The target is a bacterial formate dehydrogenase.

Target sequence: MSGAEPALTYEDEHLIAMAHQIAANMPVDQDVRERMAIHLRTFWTPVMRDRLGSLAIAHPEMVIDDVRDALQRANEGVRR

Starting nanobody sequence: EVQLVESGGGLVQAGGSLRLSCVASGITLSSHVLAWYRQPPGNERDWVATIHKDDTRYADSVKGRFTVSRDNAKNTLYLQMNSLEPEDTATYYCWDGNTGIWGQGTLVTVSS

Backbone model:
Amino acid sequence: MSGAEPALTYEDEHLIAMAHQIAANMPVDQDVRERMAIHLRTFWTPVMRDRLGSLAIAHPEMVIDDVRDALQRANEGVRR
Amino acid sequence: EVQLVESGGGLVQAGGSLRLSCVASGITLSSHVLAWYRQPPGNERDWVATIHKDDTRYADSVKGRFTVSRDNAKNTLYLQMNSLEPEDTATYYCWDGNTGIWGQGTLVTVSS
């Protein structure tokens, strides 16, 4: 229900920046998405993952593919 | 000590071109997610373009007219703006998506 998406808050931008920095700290190889997914599943709360997911839908060009794919994997692993 | 400084804004007539620069100090941009945003007068901030490594993305309104690029040796992000329209009038900001830091902005005014 956020068709009138509020402007990005500093907290939203910080969340995106944290995700990108985590991905950048991992070695660049074919496993970046899986390593990122494990991190998100292990250390991010469901609220944080949901918020990032909403941002990736509303602003798909701000969230890089590695992070978006990793988030999808993380959420699939914790969907009860 | 980390700074992003935009430059290259100014007054330009419709149909013209302008190149914006964003120079970073205190950080190295080479692997960062970098973006340009703009805020038209009296409106919300809009995303314009993003670059990460060799991957670029553009807002629909600027595709084909704007090009984002990076020069790693100069630690600089660029926005080449061609075929400018009055609707492109805005303050343009660079954003480092790995630190959350913004530049101070550079004003672009496109007159008819």
């Amino acid at each position: 229900m956020s068709g009138a998406e509020p402007a990005l808050t500093y907290e939203d931008e910080h969340l995106i920046a944290m995700a990108h920095q985590i991905a950048a700290n991992m070695p660049v190889d074919q496993d970046v998405r899986e390593r990122m997914a494990i991190h998100l599943r292990t250390f991010w709360t469901p609220v944080m993952r949901d918020r990032l997911g909403s941002l990736a839908i509303a602003h798909p060009e701000m969230v890089i593919d590695d992070v978006r794919d990793a988030l999808q994997r993380a959420n699939e692993g914790v969907r009860r | 000590e980390v700074q992003l400084v935009e430059s290259g804004g100014g007054l330009v007539q419709a149909g013209g071109s302008l190149r914006l620069s964003c120079v970073a100090s205190g950080i190295t941009l080479s692997s960062h997610v970098l973006a340009w945003y703009r805020q038209p007068p009296g409106n919300e901030r809009d995303w314009v373009a993003t670059i990460h490594k060799d991957d670029t993305r553009y807002a629909d309104s600027v595709k084909g007219r704007f090009t984002v690029s990076r020069d790693n040796a100069k630690n600089t992000l660029y926005l080449q703006m061609n075929s400018l329209e009055p609707e492109d009038t805005a303050t343009y900001y660079c954003w480092d998506g790995n630190t959350g830091i913004w530049g101070q902005g550079t004003l672009v005014t496109v007159s008819s």

All the structures and binding effects described here are computed, and none has been measured.

The binder bearing R57F+G100D (numbered sequentially along the chain) is predicted to stick to the target worse than the baseline, the best design so far, which here is the starting nanobody. In the binder's CDR2 loop, R57 rests against target E61 and forms a salt bridge with D65, while G100 in CDR3 grazes target A17. The candidate removes a positive charge and adds a negative one, but it has no reliable pose to show which matters.

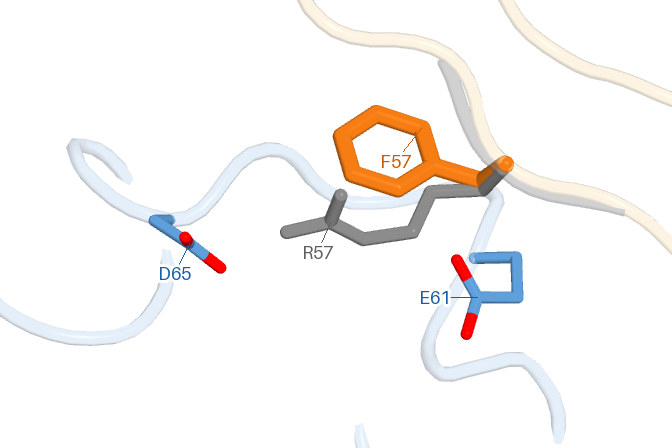
R57F laid onto the earlier design's pose, with the old side chain gray, the new one orange, and target E61 and D65 blue. The close-ups each come from a single predicted structure, whose polar contacts are dashed; some don't hold up in repeat predictions, and the text doesn't count them.

Next is R57F alone, and the predicted verdict is an impaired binder. The pose is again uncertain, but this mutation is evidently harmful without G100D. Phenylalanine cannot pair with the carboxylate of target D65, so the missing salt bridge is the likely cost.

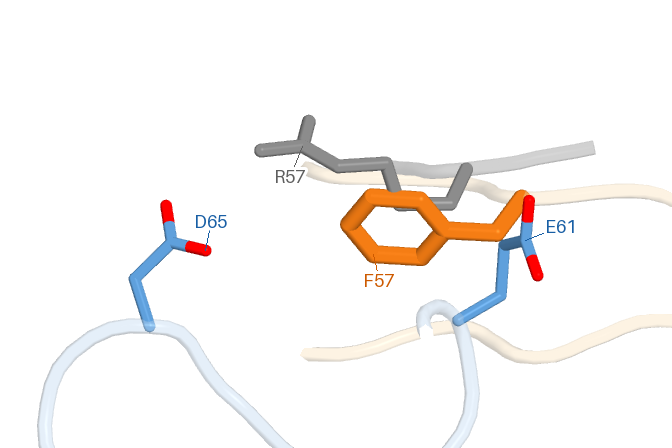
R57F beside target E61 and D65.

With T50L+N98W, predicted affinity for the target worsens. Binder T50 lightly touches target E61 and M62, while binder N98 lies against H20 and hydrogen bonds to Q21. Both replacements are larger and more hydrophobic, so crowding is plausible, although the candidate cannot be placed with confidence.

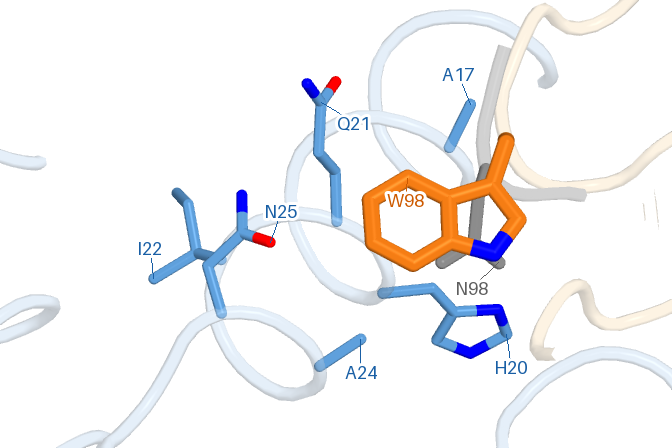
N98W among target A17, H20, Q21, I22, A24 and N25.

The binder is changed by T50F, and what follows for predicted binding is impairment. Threonine's faint contact with target E61 and M62 might suggest a gap to fill, yet phenylalanine yields no dependable pose. There may be too little room for a rigid ring.

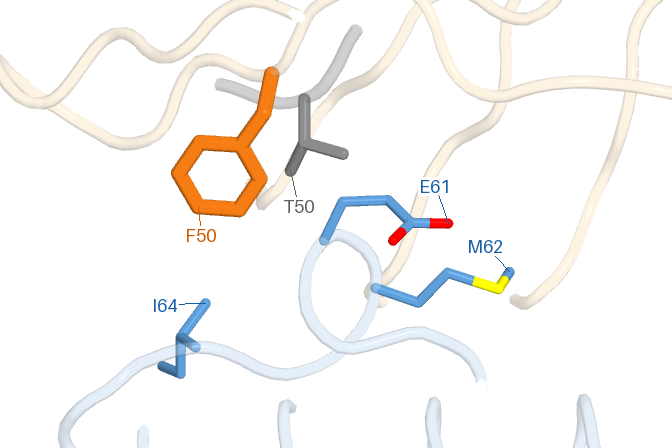
T50F near target E61, M62 and I64.

The binder bearing R57K is expected to hold the target better than the baseline. Lysine keeps the salt bridge to target D65, gives up the packing against E61, and sits near the like charge of target R68. Keeping the positive charge probably separates it from phenylalanine, though the contacts do not explain its advantage over arginine. R57K is carried forward.

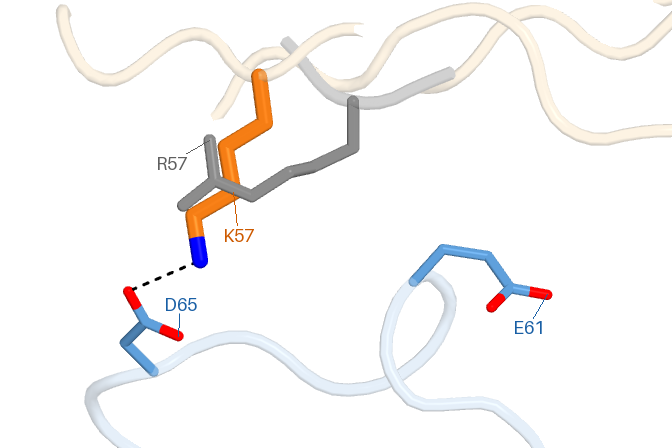
R57K with target E61 and D65.

For the S31K+H32N+N98T variant, the computed verdict is a weaker binder. In CDR1, binder S31 and H32 brush target A24 and Q21 respectively, and their replacements make no lasting contact. Binder N98 hydrogen bonds to target Q21 and the backbone of H20, whereas T98 only packs against those residues. Losing the bonds could matter, but any of the three mutations might contribute.

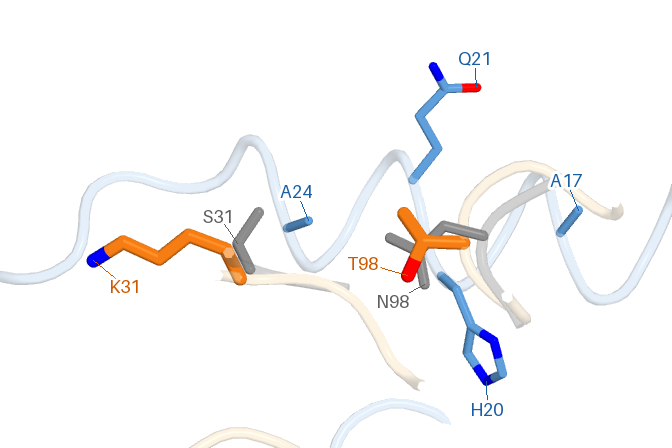
N98T and S31K with target A17, H20, Q21 and A24.

When N98T is made alone, predicted affinity falls. No trustworthy pose emerges, but threonine is shorter than asparagine and lacks its amide. In this background it probably cannot replace the hydrogen bonds to target H20 and Q21.

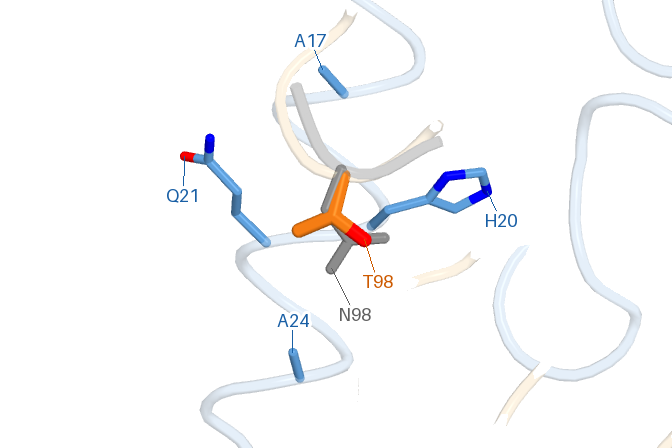
N98T beside target A17, H20, Q21 and A24.

Changing the binder by K57Y brings a large impairment in predicted binding. Tyrosine's hydroxyl can hydrogen bond, but it offers no positive charge to target D65, and the candidate has no settled pose. Both aromatic residues tried here fare poorly, which suggests that the salt bridge is worth more than a broad packing surface.

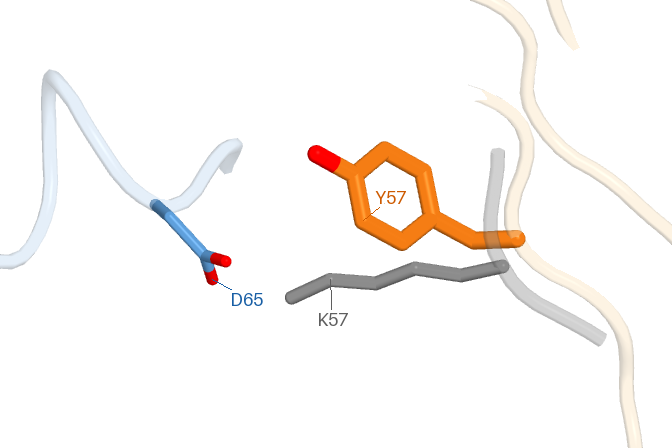
K57Y next to target D65.

The binder carrying S31N+H52Y+K57R is predicted to stick less well than the baseline. Its contacts hardly change: N31 still skims target A24, Y52 leans on I64 as histidine did, and R57 pairs with D65 near R68. The result agrees with the earlier preference for lysine at binder position 57, but the contacts do not single out a cause.

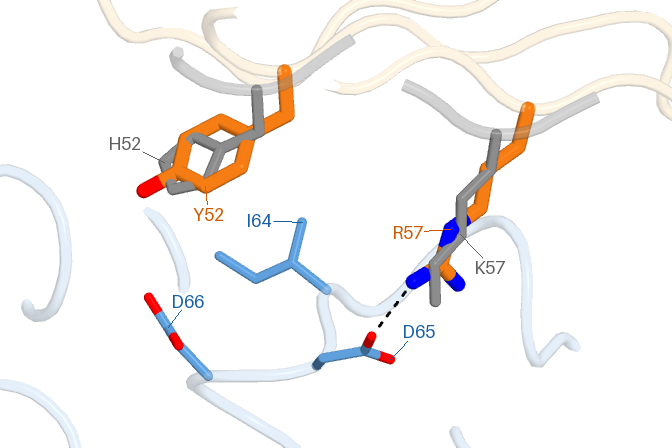
K57R and H52Y with target I64, D65 and D66.

Next comes S31K+K53R+N98T, and the predicted verdict is an improved binder. Binder K53 had no steady partner, but R53 hydrogen bonds to the backbone of target A23 and lies against V28. Arginine's longer reach and flat, hydrogen-donating tip seem suited to both jobs. Binder K31 now packs against target A24, and T98 trades asparagine's hydrogen bonds for one from its own backbone to target Q21, while packing against H20 and Q21.

S31K and N98T lost ground earlier alongside H32N, so K53R is a tempting explanation, though it is not tested alone. All three mutations join the baseline.

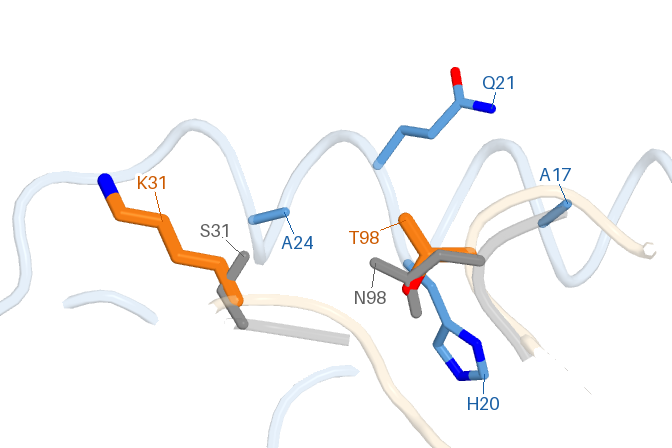
N98T and S31K near target A17, H20, Q21 and A24.

With T50S+T98Y, predicted affinity drops sharply. Serine trims a methyl group from binder position 50, which only grazes target E61, while tyrosine puts a large ring where T98 fits against target H20 and Q21. The pose is unreliable, so crowding against that helix is only a guess, albeit one that also fits the candidate containing N98W.

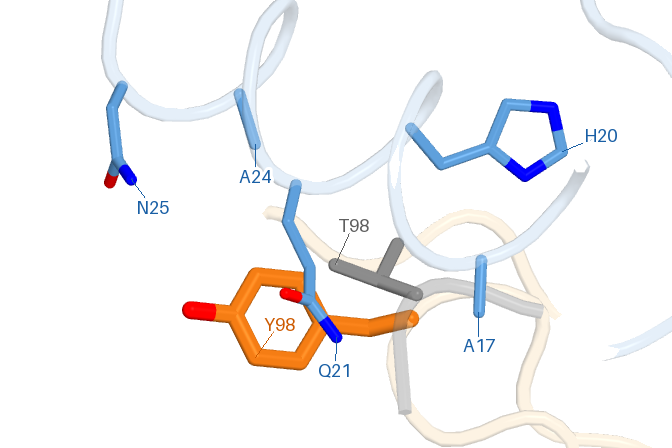
T98Y among target A17, H20, Q21, A24 and N25.

The binder is changed by R53D, and a severe loss of modelled binding follows. Aspartate keeps neither the hydrogen bond to the target's A23 backbone nor the packing against V28. Its short, negative side chain cannot donate a hydrogen bond to a backbone carbonyl, which supports the idea that arginine's reach and chemistry matter here.

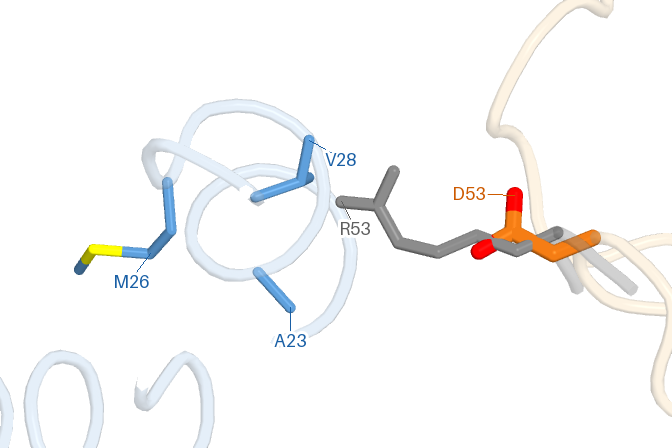
R53D with target A23, M26 and V28.

The binder bearing T99A is predicted to stick better than the baseline. Alanine drops a hydroxyl and a methyl from this CDR3 position, yet it just brushes target A17, as threonine did. Elsewhere, binder K31 stops packing against target A24. These contacts do not account for the gain, and T99A is carried forward.

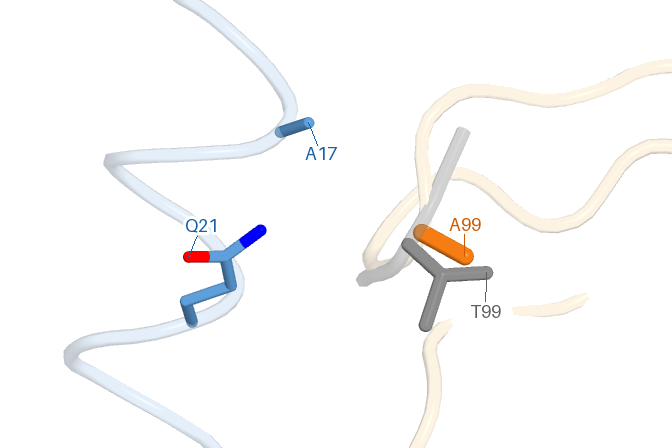
T99A near target A17 and Q21.

For R53H+G100L, the computed verdict is a much weaker binder. In this baseline, binder R53 only lightly touches target A23, M26 and V28, and histidine loses even that. Binder L100 gains packing against target E13 and H14, but the pose shifts, and although K31 regains its contact with target A24, binder W102 loses its hydrogen bond to E13. The new packing may come at the expense of the existing fit.

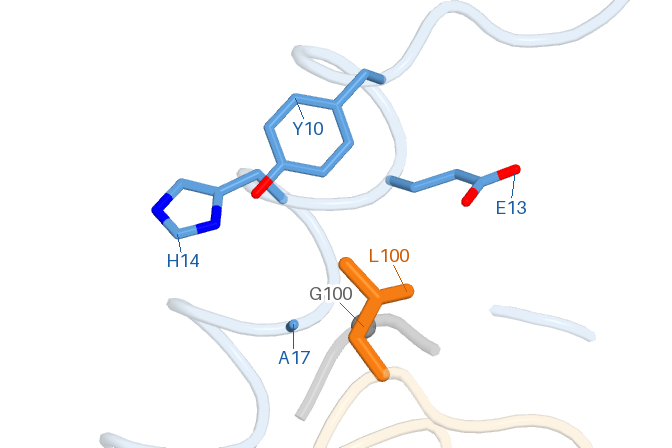
G100L with target Y10, E13, H14 and A17.

After V33L+R53L+T98S, predicted affinity is far lower. Binder L33 adds target M62 to valine's contacts with H20 and I64, but L53 finds no stable partner. Binder S98 only skims target A17, H20 and Q21, without threonine's packing or backbone hydrogen bond. The pose also shifts, so the loss may reflect several loosened contacts together.

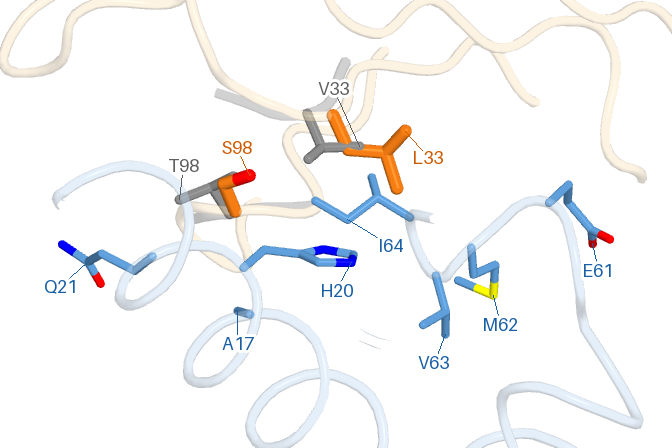
V33L and T98S with target A17, H20, Q21 and E61 through I64.

The binder is changed by S30K+H32N, and what follows for predicted binding is enhancement. Binder position 30 has no steady target contact before or after, while N32 gains a faint touch on target A24 that histidine lacked. That is too little to explain the result or to divide the credit. Both mutations enter the baseline.

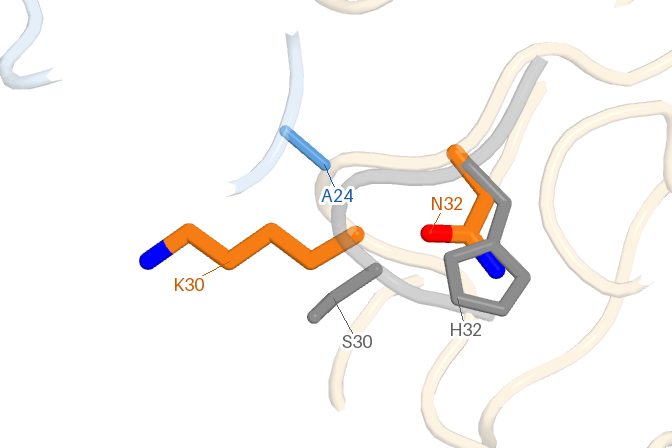
H32N and S30K near target A24.

The binder bearing G100R is expected to hold the target far worse than the baseline. Where glycine grazed target A17, arginine hydrogen bonds to Y10 and H14 and packs against both, as well as E13. Binder R53 also gains a hydrogen bond to the backbone of target M26. However, binder W102 loses its bond to target E13, just as in the candidate containing G100L. A bulky side chain here may disrupt more than its new contacts repay, or the loop may need glycine's flexibility.

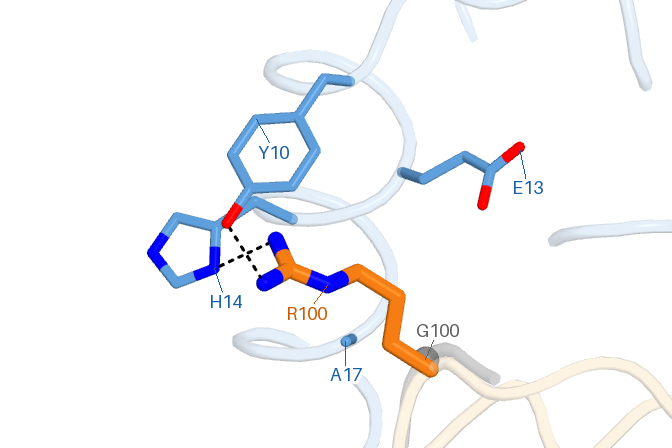
G100R among target Y10, E13, H14 and A17.

Next is the V33Y variant, and the predicted verdict is an impaired binder. Tyrosine keeps valine's contacts with target H20 and I64, adds E61 and M62, and hydrogen bonds to the E61 backbone. Nothing in those contacts explains the decline, though fitting a large ring into a space suited to valine may introduce strain.

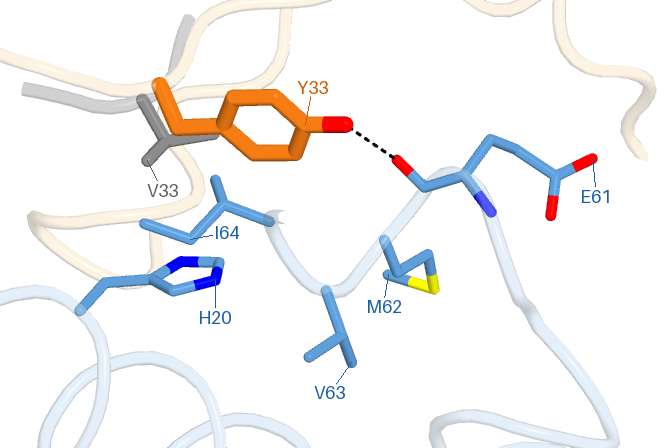
V33Y with target H20 and E61 through I64.

With W95M+T98F, predicted affinity falls steeply. Binder W95 spreads its broad ring over the hydrophobic target residues I16 and M62, a role that slender methionine may fill poorly. Phenylalanine meanwhile brings bulk to binder position 98, where threonine sits against target H20 and Q21. No reliable pose results, and either mutation could be responsible.

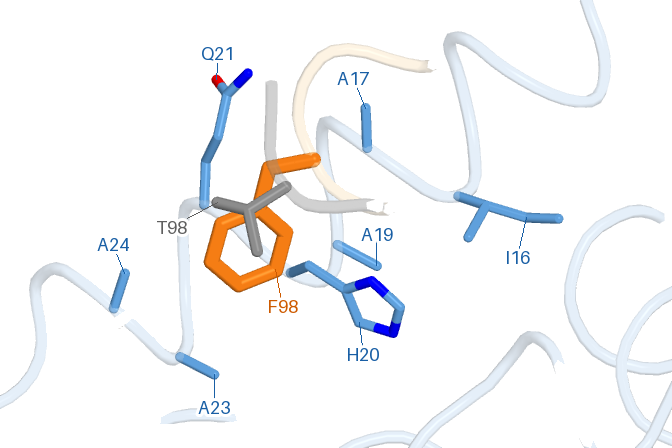
T98F laid onto the earlier design's pose, with target residues including I16, A17, H20, Q21 and A24.

The best design overall is the starting nanobody with S30K+S31K+H32N+K53R+R57K+N98T+T99A. It is predicted to bind far better than the start, and its interface is modelled with confidence.

Final sequence: EVQLVESGGGLVQAGGSLRLSCVASGITLKKNVLAWYRQPPGNERDWVATIHRDDTKYADSVKGRFTVSRDNAKNTLYLQMNSLEPEDTATYYCWDGTAGIWGQGTLVTVSS

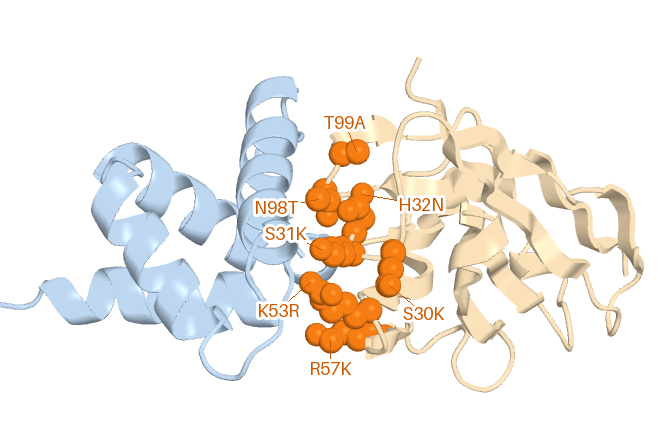
The whole final complex, with the target pale blue, the binder pale orange, and side chains that differ from the start as orange spheres.

Against this target, the predictions favor a central patch of nonpolar and aromatic side chains. Compact binder V33 meets target H20 and I64, binder W95 covers I16 and M62, and framework W47 rests against E61. Hydrogen bonds secure the target helix, running from binder W102 to E13, from the backbone of binder G97 to H20, and from the backbone of binder T98 to Q21. Threonine is favored at 98 only in company, since it arrives with S31K and K53R and loses ground alone.

The predictions also favor two positive residues in CDR2: lysine at 57 to pair with target D65, and arginine at 53 to reach target V28. Binder A99 and the pair K30 and N32 help as well, for reasons their contacts leave unclear.

They disfavor aromatic rings at binder positions 33, 50 and 57, and every candidate with a ring at 98, a replacement for R53 or a side chain at 100 fares worse, though many of those carry other mutations. Extra contacts are no guarantee of better predicted binding, particularly when the hydrogen bond from binder W102 to target E13 is lost along the way.